An antibody Fv against a RelE/ParE family toxin

A lysine projects from a helix of the target, a type II toxin-antitoxin system RelE/ParE family toxin from Catenibacterium, and meets both hydrophobic and acidic side chains of the starting antibody. All structures and binding effects here are model predictions, and experiments might show something different.

Target: MNLRYTRQARADLRNPMRLNPKIVKLCAVLKTHPEIGGQLSNRTGWTTDLYYVIAGKYSIFYKYDHDTVTIIRILTNEEKYMNVIFGDK

Starting design: VH: QVQLVQSGAEVKKPGASVKVSCKASGYTSKISLINWVRQAPGQGLEWMGWIIDGKGDPNYAQKVQGRVTMTADTSTSTAYMDLRSLRSDDTAVYYCARERVLDDSDYMDVWGQGTTVTVSS VL: DIVMTQTPLSLSVTPGQPASISCKSSQSLVDTFGDSELYWYLQKPGQPPQLLIYKASNRFSGVPDRFSGSGSGTDFTLKISRVEAEDVGIYYCMQDFQLPFTFGQGTKVEIK

Structure prediction before any mutation:
């Protein structure tokens, strides 16, 4: 499958500047196994097509179709993801 | 309780290829990542890359990029490292090492016994 | 690439005496959570490496408490409070803060 990043996801990765192996591993897993994530609608009760995976101190929020996985946000578990993801809507 | 068992020693000539296998045994239901690390005689450890279980794209160290292919067969729980265009400085013991990806235990906690590859004319 | 530098490269220790190994990285290994992504391995003679310490100071399961790790950022230390015969081997520090993963040159610990 193709792996893509939103502008916001790329911004999440820039600070600090890094080739973070944990993030690389997670994104590589999602590229081949996007079905392993939880549906965010089930966790929150909000209408959304987003999926999430939690590994260690990170959460990756994404969506996928037949041939593409799109990484939406990469947040630490200390961040209030509801405000970050839904707070401007 | 996971064990990694590697294929046996190999003797190769320069220009040949070698394919080392790494079979996982023991119970696991989580996605694993297999690292490949080599150690030349009397030298330290050098990371070569990884492959994630299933159909994932591998990640290779720059030094071996273009000469190595890492694959995994989930049906047999076996990872493979194929190193081509062998040179004498590829003589080393080759290790596979497992990490789990989806929790805080993402460190190389289980290692194979090693596979000695000797490249000589 | 992050260069990992170990000192000393060789160490002869009388049984029951302490040992100390230094590891320095060419750049900070501190992640966004304040953890230092530094690991210690022991390679006993004829064996593959085994994990001793993860994230600078945490002992891996089953590792005796005579092993301790300390340090943050670029300077790290592995200490063995009382060296035993089974502790003989080569000790490596390793970083997984960024790709490629890199190891120190190793420190050979021998019993005198």
């Amino acid at each position: 499958m193709n792996l893509r990043y939103t502008r916001q996801a790329r911004a999440d990765l820039r600070n600090p500047m890094r080739l973070n192996p944990k993030i690389v591993k997670l994104c590589a897993v999602l590229k081949t196994h996007p079905e392993i994530g939880g549906q965010l609608s089930n966790r929150t009760g909000w209408t959304t097509d987003l999926y999430y995976v939690i590994a260690g101190k990170y959460s990756i929020f994404y969506k996928y179709d037949h041939d593409t996985v799109t990484i939406i946000r990469i947040l630490t578990n200390e961040e209030k993801y509801m405000n970050v993801i839904f707070g401007d809507k | 309780q996971v064990q990694l068992v590697q294929s046996g020693a190999e003797v190769k000539k320069p220009g040949a290829s070698v394919k080392v296998s790494c079979k996982a045994s023991g119970y696991t239901s989580k996605i694993s990542l297999i690292n490949w690390v080599r150690q030349a005689p009397g030298q330290g450890l050098e990371w070569m890359g990884w492959i994630i279980d299933g159909k994932g794209d591998p990640n290779y160290a720059q030094k071996v990029q273009g000469r190595v292919t890492m694959t995994a067969d989930t049906s047999t729980s076996t990872a493979y490292m194929d190193l081509r265009s062998l040179r004498s400085d590829d003589t080393a013991v080759y290790y596979c090492a497992r990490e789990r990806v989806l929790d805080d235990s993402d460190y190389m906690d289980v290692w194979g016994q090693g596979t000695t590859v000797t490249v000589s004319s | 690439d992050i260069v990992m530098t170990q000192t000393p490269l060789s160490l002869s220790v009388t049984p029951g005496q302490p040992a100390s190994i230094s590891c320095k990285s060419s750049q900070s290994l501190v992640d966004t959570f304040g953890d230092s992504e530094l690991y210690w391995y022991l390679q006993k003679p004829g064996q593959p490496p085994q994990l001793l310490i993860y994230k600078a100071s945490n002992r891996f399961s089953g590792v005796p408490d005579r092993f301790s790790g300390s340090g943050s950022g670029t300077d790290f230390t592995l200490k063995i409070s009382r060296v035993e015969a089974e502790d003989v081997g080569i000790y490596y520090c390793m970083q997984d803060f960024q790709l490629p993963f890199t190891f120190g040159q190793g420190t050979k610990v021998e019993i005198k």

Numbering is sequential along each chain. Antibody residues are marked VH or VL, and unmarked residues are the target's. The lysine is K25: VH loops cover its helix, while VL reaches P21, K57 and Y58. Each trial modifies the template, the best design so far.

Trial 1 substitutes D to Y at position 57 of VH and L to K at position 99 of VL. It ranks lower. VH D57 forms a salt bridge with K31, and VL L99 rests against P21 and V24. The variant cannot be placed reliably, but losing an acid and adding a lysine plausibly suits this basic surface poorly.

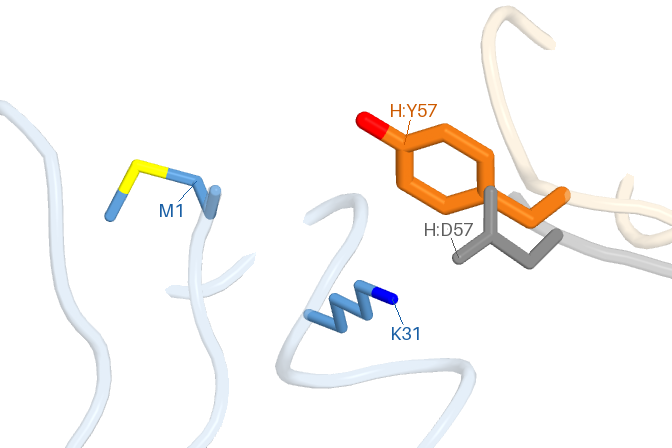
VH D to Y at position 57 near M1 and K31, with the old side chain gray, the new orange and target residues blue. These views use one predicted model apiece and draw its polar contacts as dashes; some don't hold up in repeat predictions, and the text doesn't count them.

Trial 2 combines VH D to Q at position 53 with VL T to S at position 32 and D to I at position 96. Predicted affinity is about unchanged. The new contacts are uncertain, but the original residues only graze the target, so there may be little to lose.

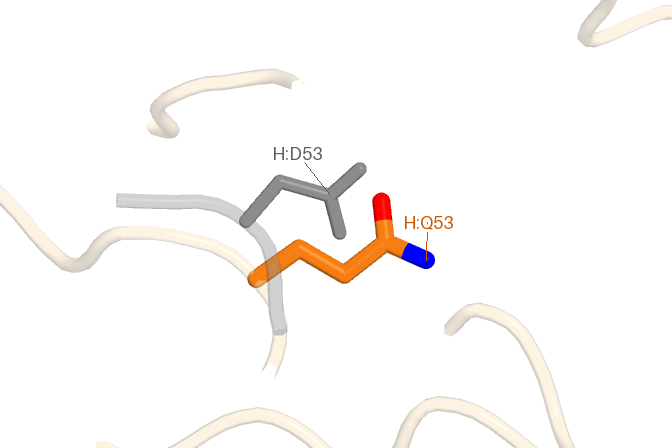
VH D to Q at position 53, with no target residue near enough to draw.

Trial 3 changes VH alone: I to E at position 31, G to E at position 54 and D to W at position 106. Computed binding stays roughly level. In the template, VH I31 lies against V29, H33 and I36, and VH D106 pairs with K22. These contacts do not explain the tolerance.

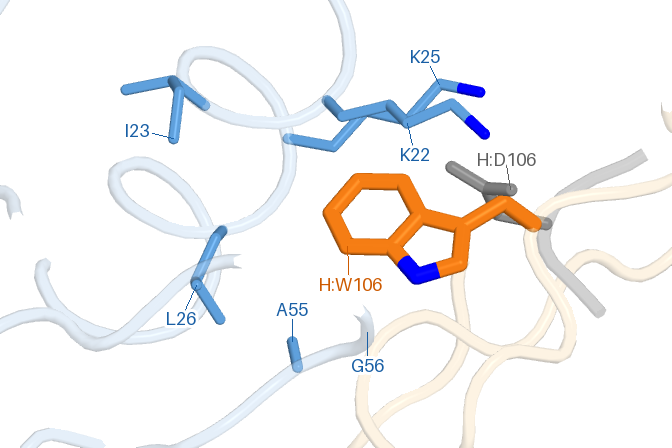
VH D to W at position 106, near K22, K25 and L26.

Trial 4 makes VH D to Y at position 106, plus VL F to N at position 33 and D to V at position 96. It ranks about the same, and the template stays. The VL F33 ring covers K57, Y58 and T76, yet seems dispensable in this combination, although the variant's geometry is unresolved.

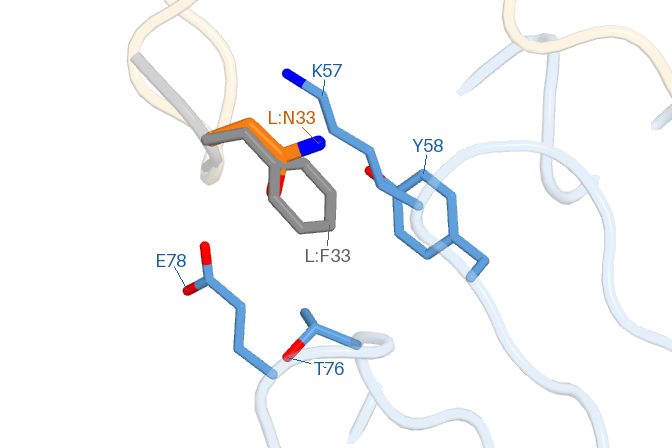
VL F to N at position 33, overlaid on the template's pose beside K57, Y58 and T76.

Trial 5 pairs VH E to W at position 99 with VL F to Q at position 33. Predicted affinity decreases. Tryptophan cannot reproduce the salt bridge from VH E99 to K25, a possible cause, though the VL ring goes too and no dependable structure emerges.

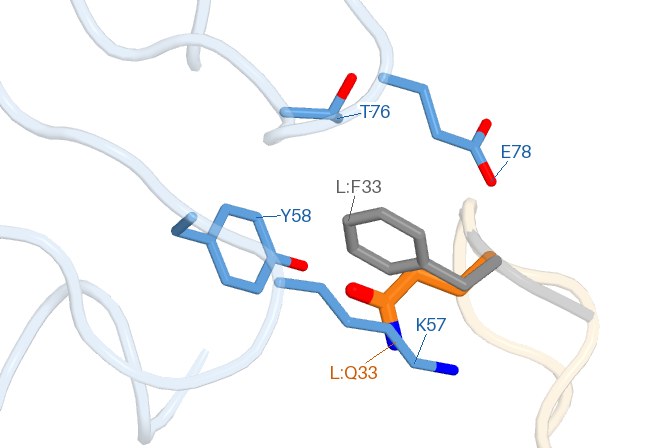
VL F to Q at position 33, overlaid on the template's pose near K57, Y58 and T76.

Trial 6 alters neighbors in VL: T to E at position 32 and F to V at position 33. Computed binding goes up sharply, and this becomes the template. Where VL T32 only brushes Y58 and T76, VL E32 forms a salt bridge with R18 and hydrogen bonds to N20 and Y58. VL V33 keeps the ring's partners. Nearby, VL D31 gains a hydrogen bond to Y58 and VL F97 engages R18, while VL L99 leaves V24. The new polar network probably helps, but neither substitution is tested alone.

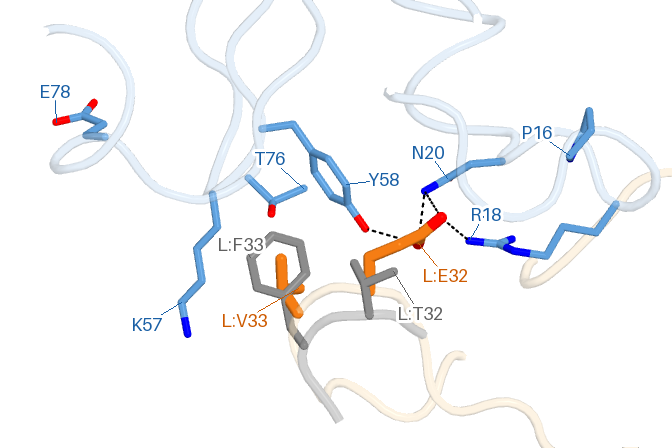
VL F to V at position 33 and T to E at position 32, among R18, N20, K57 and Y58.

Trial 7 substitutes, in VH, I to V at position 52, V to P at position 101 and D to E at position 104. It ranks higher, and all three carry forward. VH V52 adds T32 to its contacts with A28 and V29, VH P101 keeps K25 and V29 but loses L26, and VH E104 eases away from G56. Elsewhere, VH E99 and VL F101 settle against K25 and VH L102 reaches V53, while VH D106 loses its bridge to K22. A closer fit around the helix may explain the joint gain.

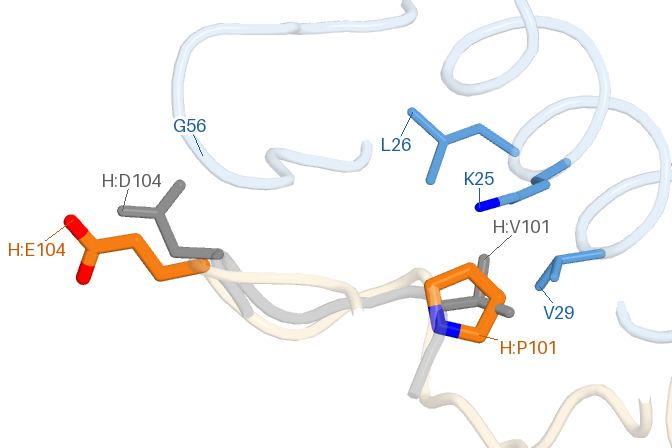
VH V to P at position 101 and D to E at position 104, with K25, L26, V29 and G56.

Trial 8 brings VH E to W at position 99 and D to E at position 106, with VL E to W at position 32. The set is computed to be strongly unfavorable. In the template, both VH acids pair with K25 and VL E32 pairs with R18. Bulky, neutral tryptophans would forfeit charge pairing at both sites, though their placement is uncertain.

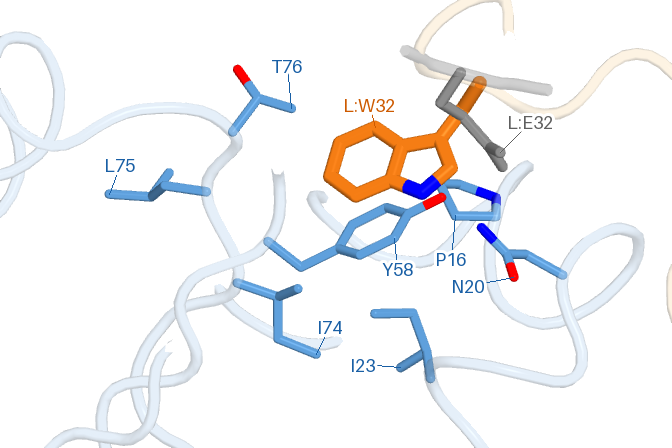
VL E to W at position 32, near P16, N20, Y58 and T76.

Trial 9 takes VH L to V at position 33 and P to N at position 101, plus VL D to G at position 31. Predicted affinity decreases steeply. No trustworthy pose results, but the VH substitutions may loosen the nonpolar packing around K25, and glycine lacks the side chain with which VL D31 bonds to Y58.

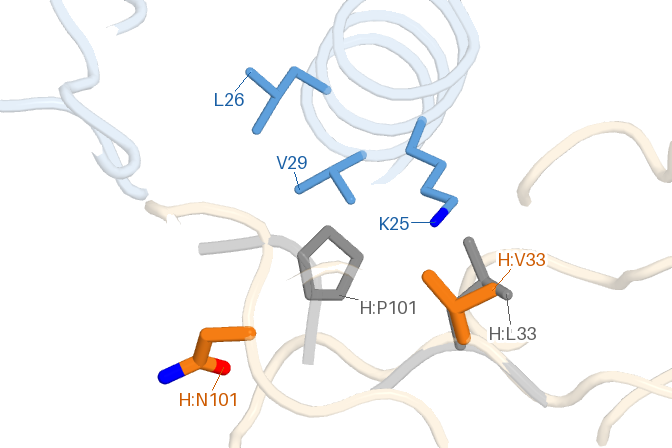
VH P to N at position 101 and L to V at position 33, overlaid on the template's pose by K25, L26 and V29.

Trial 10 introduces VH K to R at position 55 and N to R at position 59, with VL D to L at position 31. It ranks far lower. The original VH residues only skim T32 and V24, whereas VL D31 bonds to Y58. Losing that bond or adding positive charge could be responsible; the complex is too uncertain to tell.

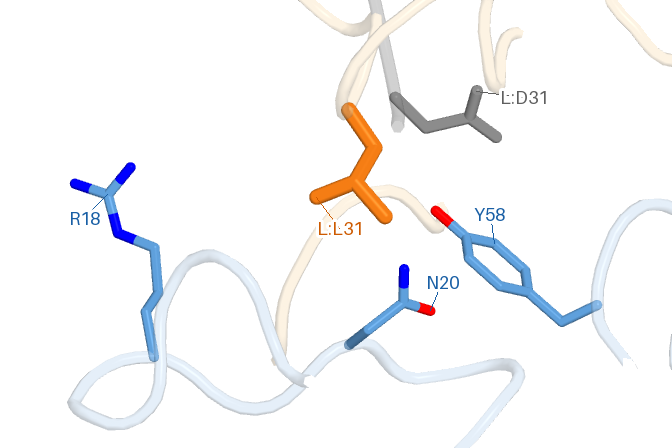
VL D to L at position 31, beside R18, N20 and Y58.

Trial 11 stays within VL: E to D at position 32, Y to A at position 39 and L to R at position 99. Computed binding goes down. VL D32 keeps the charge but loses the R18 bridge and N20 hydrogen bond, suggesting that reach matters. However, VL A39 also gives up a faint contact with K22, and VL R99 meets V24 instead of P21.

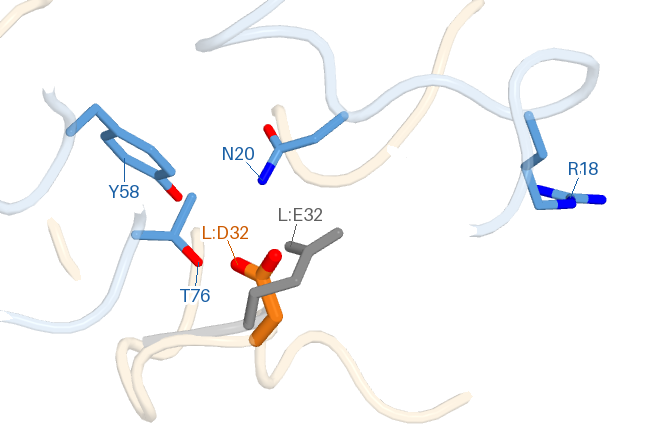
VL E to D at position 32, with R18, N20, Y58 and T76.

Trial 12 joins VH V to K at position 52 with VL D to M at position 31 and Y to W at position 39. This is computed to be highly unfavorable. The variant's arrangement is unclear, but lysine would put charge where VH V52 fits against A28, V29 and T32, and methionine is a poor hydrogen-bond partner for Y58.

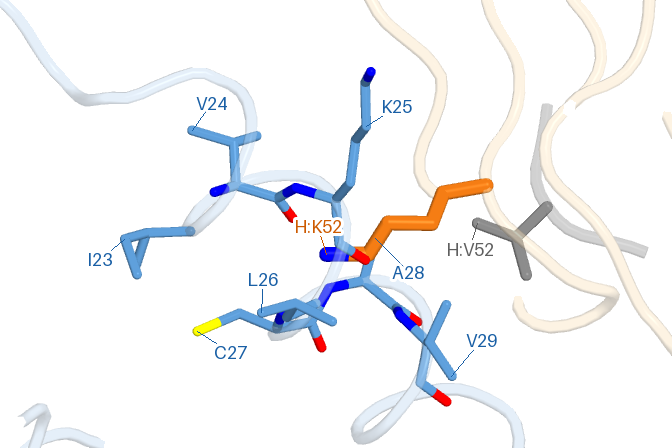
VH V to K at position 52, overlaid on the template's pose near K25, A28 and V29.

Trial 13 makes VH I to Q at position 31, with VL V to D at position 33 and D to I at position 96. Computed binding goes down markedly. Polar groups replace the nonpolar contacts of VH I31 and VL V33, with no reliable pose. The same VL isoleucine is tolerated in trial 2, but VL D96 now bridges to K22, so removing it may cost more.

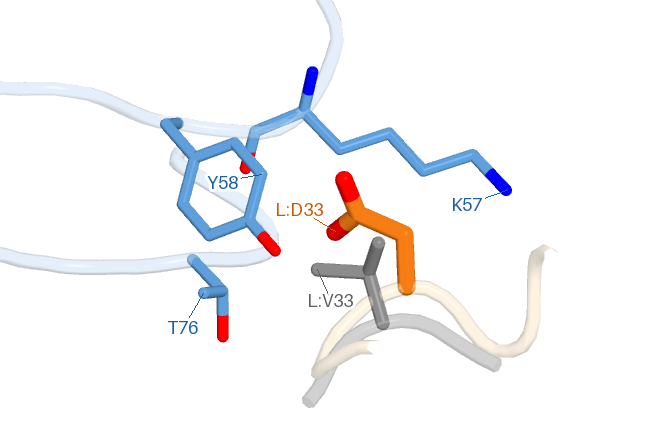
VL V to D at position 33, overlaid on the template's pose against K57, Y58 and T76.

Trial 14 uses VH E to W at position 99 and L to V at position 102, plus VL F to W at position 97. The variant ranks much lower. Its contacts are unresolved, but it removes an acid from K25, shortens the side chain touching V29, I36 and V53, and enlarges the ring beside R18. Any of these could contribute.

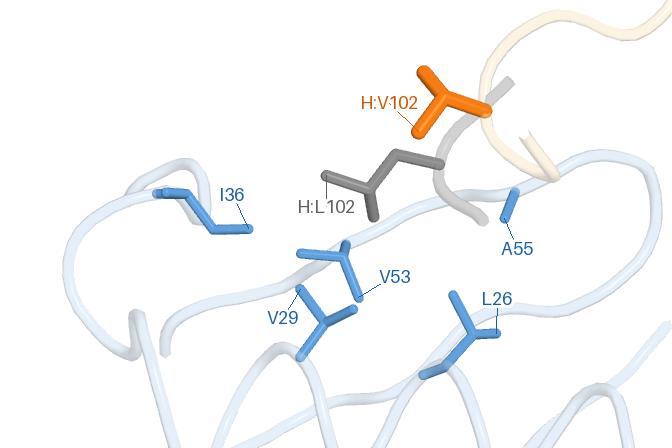
VH L to V at position 102, near V29, I36 and V53.

Trial 15 substitutes VH I to N at position 31 and D to E at position 106. Predicted affinity decreases greatly. Packing near V29 or pairing with K25 may suffer, though the model offers no firm structure. Both positions tolerate change in trial 3, so any such sensitivity seems to depend on context.

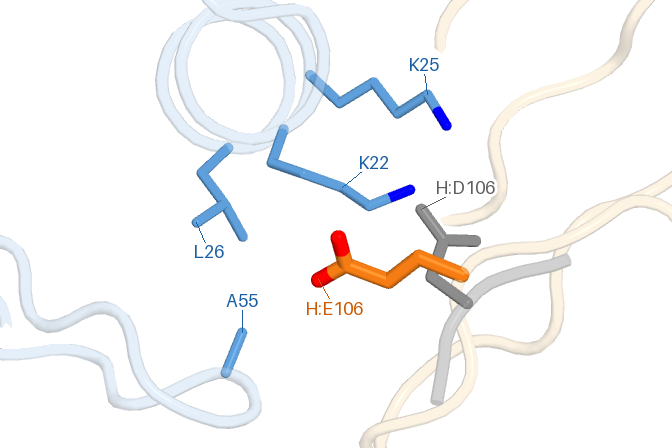
VH D to E at position 106, beside K22, K25, L26 and A55.

Trial 16 combines VH L to Y at position 33 and D to M at position 106 with VL F to H at position 101. It ranks far lower. VH Y33 hydrogen bonds to the K25 backbone, VL H101 also bonds to K25, and VH M106 lies along K22 and K25. Yet the VH D106 salt bridge disappears, VH P101 loses K25 and VH V52 loses T32. The added bonds apparently fail to compensate.

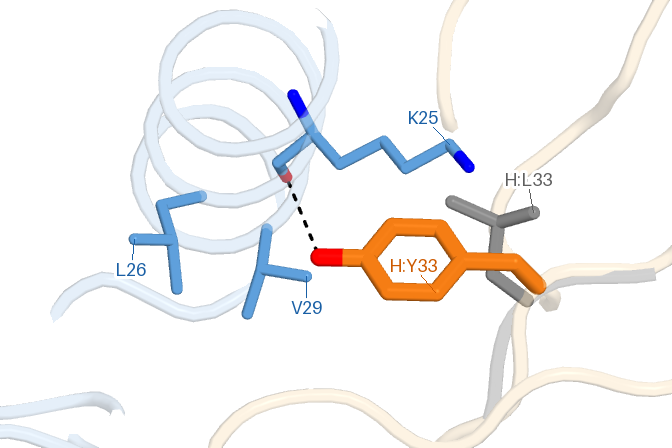
VH L to Y at position 33, with K25, L26 and V29.

The best design comes from trial 7 and includes the trial 6 substitutions. It ranks far higher than the start, with moderate confidence in its predicted interface.

Final design: VH: QVQLVQSGAEVKKPGASVKVSCKASGYTSKISLINWVRQAPGQGLEWMGWIVDGKGDPNYAQKVQGRVTMTADTSTSTAYMDLRSLRSDDTAVYYCARERPLDESDYMDVWGQGTTVTVSS VL: DIVMTQTPLSLSVTPGQPASISCKSSQSLVDEVGDSELYWYLQKPGQPPQLLIYKASNRFSGVPDRFSGSGSGTDFTLKISRVEAEDVGIYYCMQDFQLPFTFGQGTKVEIK

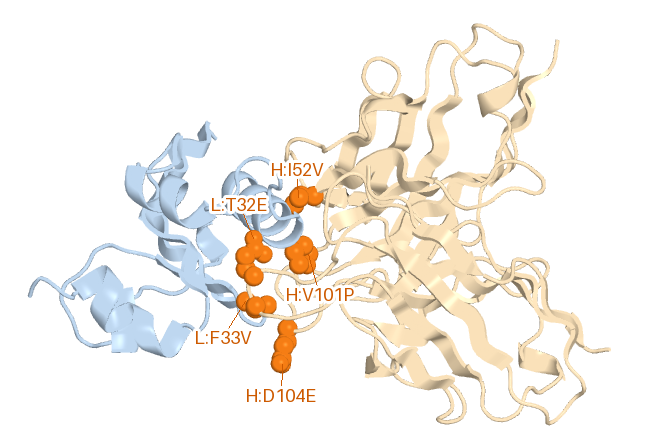
The final complex, with the target pale blue, the antibody pale orange and side chains that differ from the start as orange spheres.

The predictions favor acids facing the target's basic residues: VH E99 and VH D106 at K25, VH D57 at K31, VL E37 and VL D96 at K22, and VL D35 at K57. They also favor a glutamate long enough to reach R18 at VL position 32, beside a hydrogen-bond acceptor for Y58 at VL position 31.

Nonpolar side chains complete the modelled interface: VH I31, VH V52 and VH L102 around V29; VH L33, VH W50, VH P101 and VL F101 around K25; VL V33 at Y58; and VL L99 at P21. Because substitutions come in groups, these individual preferences remain inferences. On the final template, the predictions argue against removing paired acids, adding positive charge, or putting polar groups into the nonpolar contacts.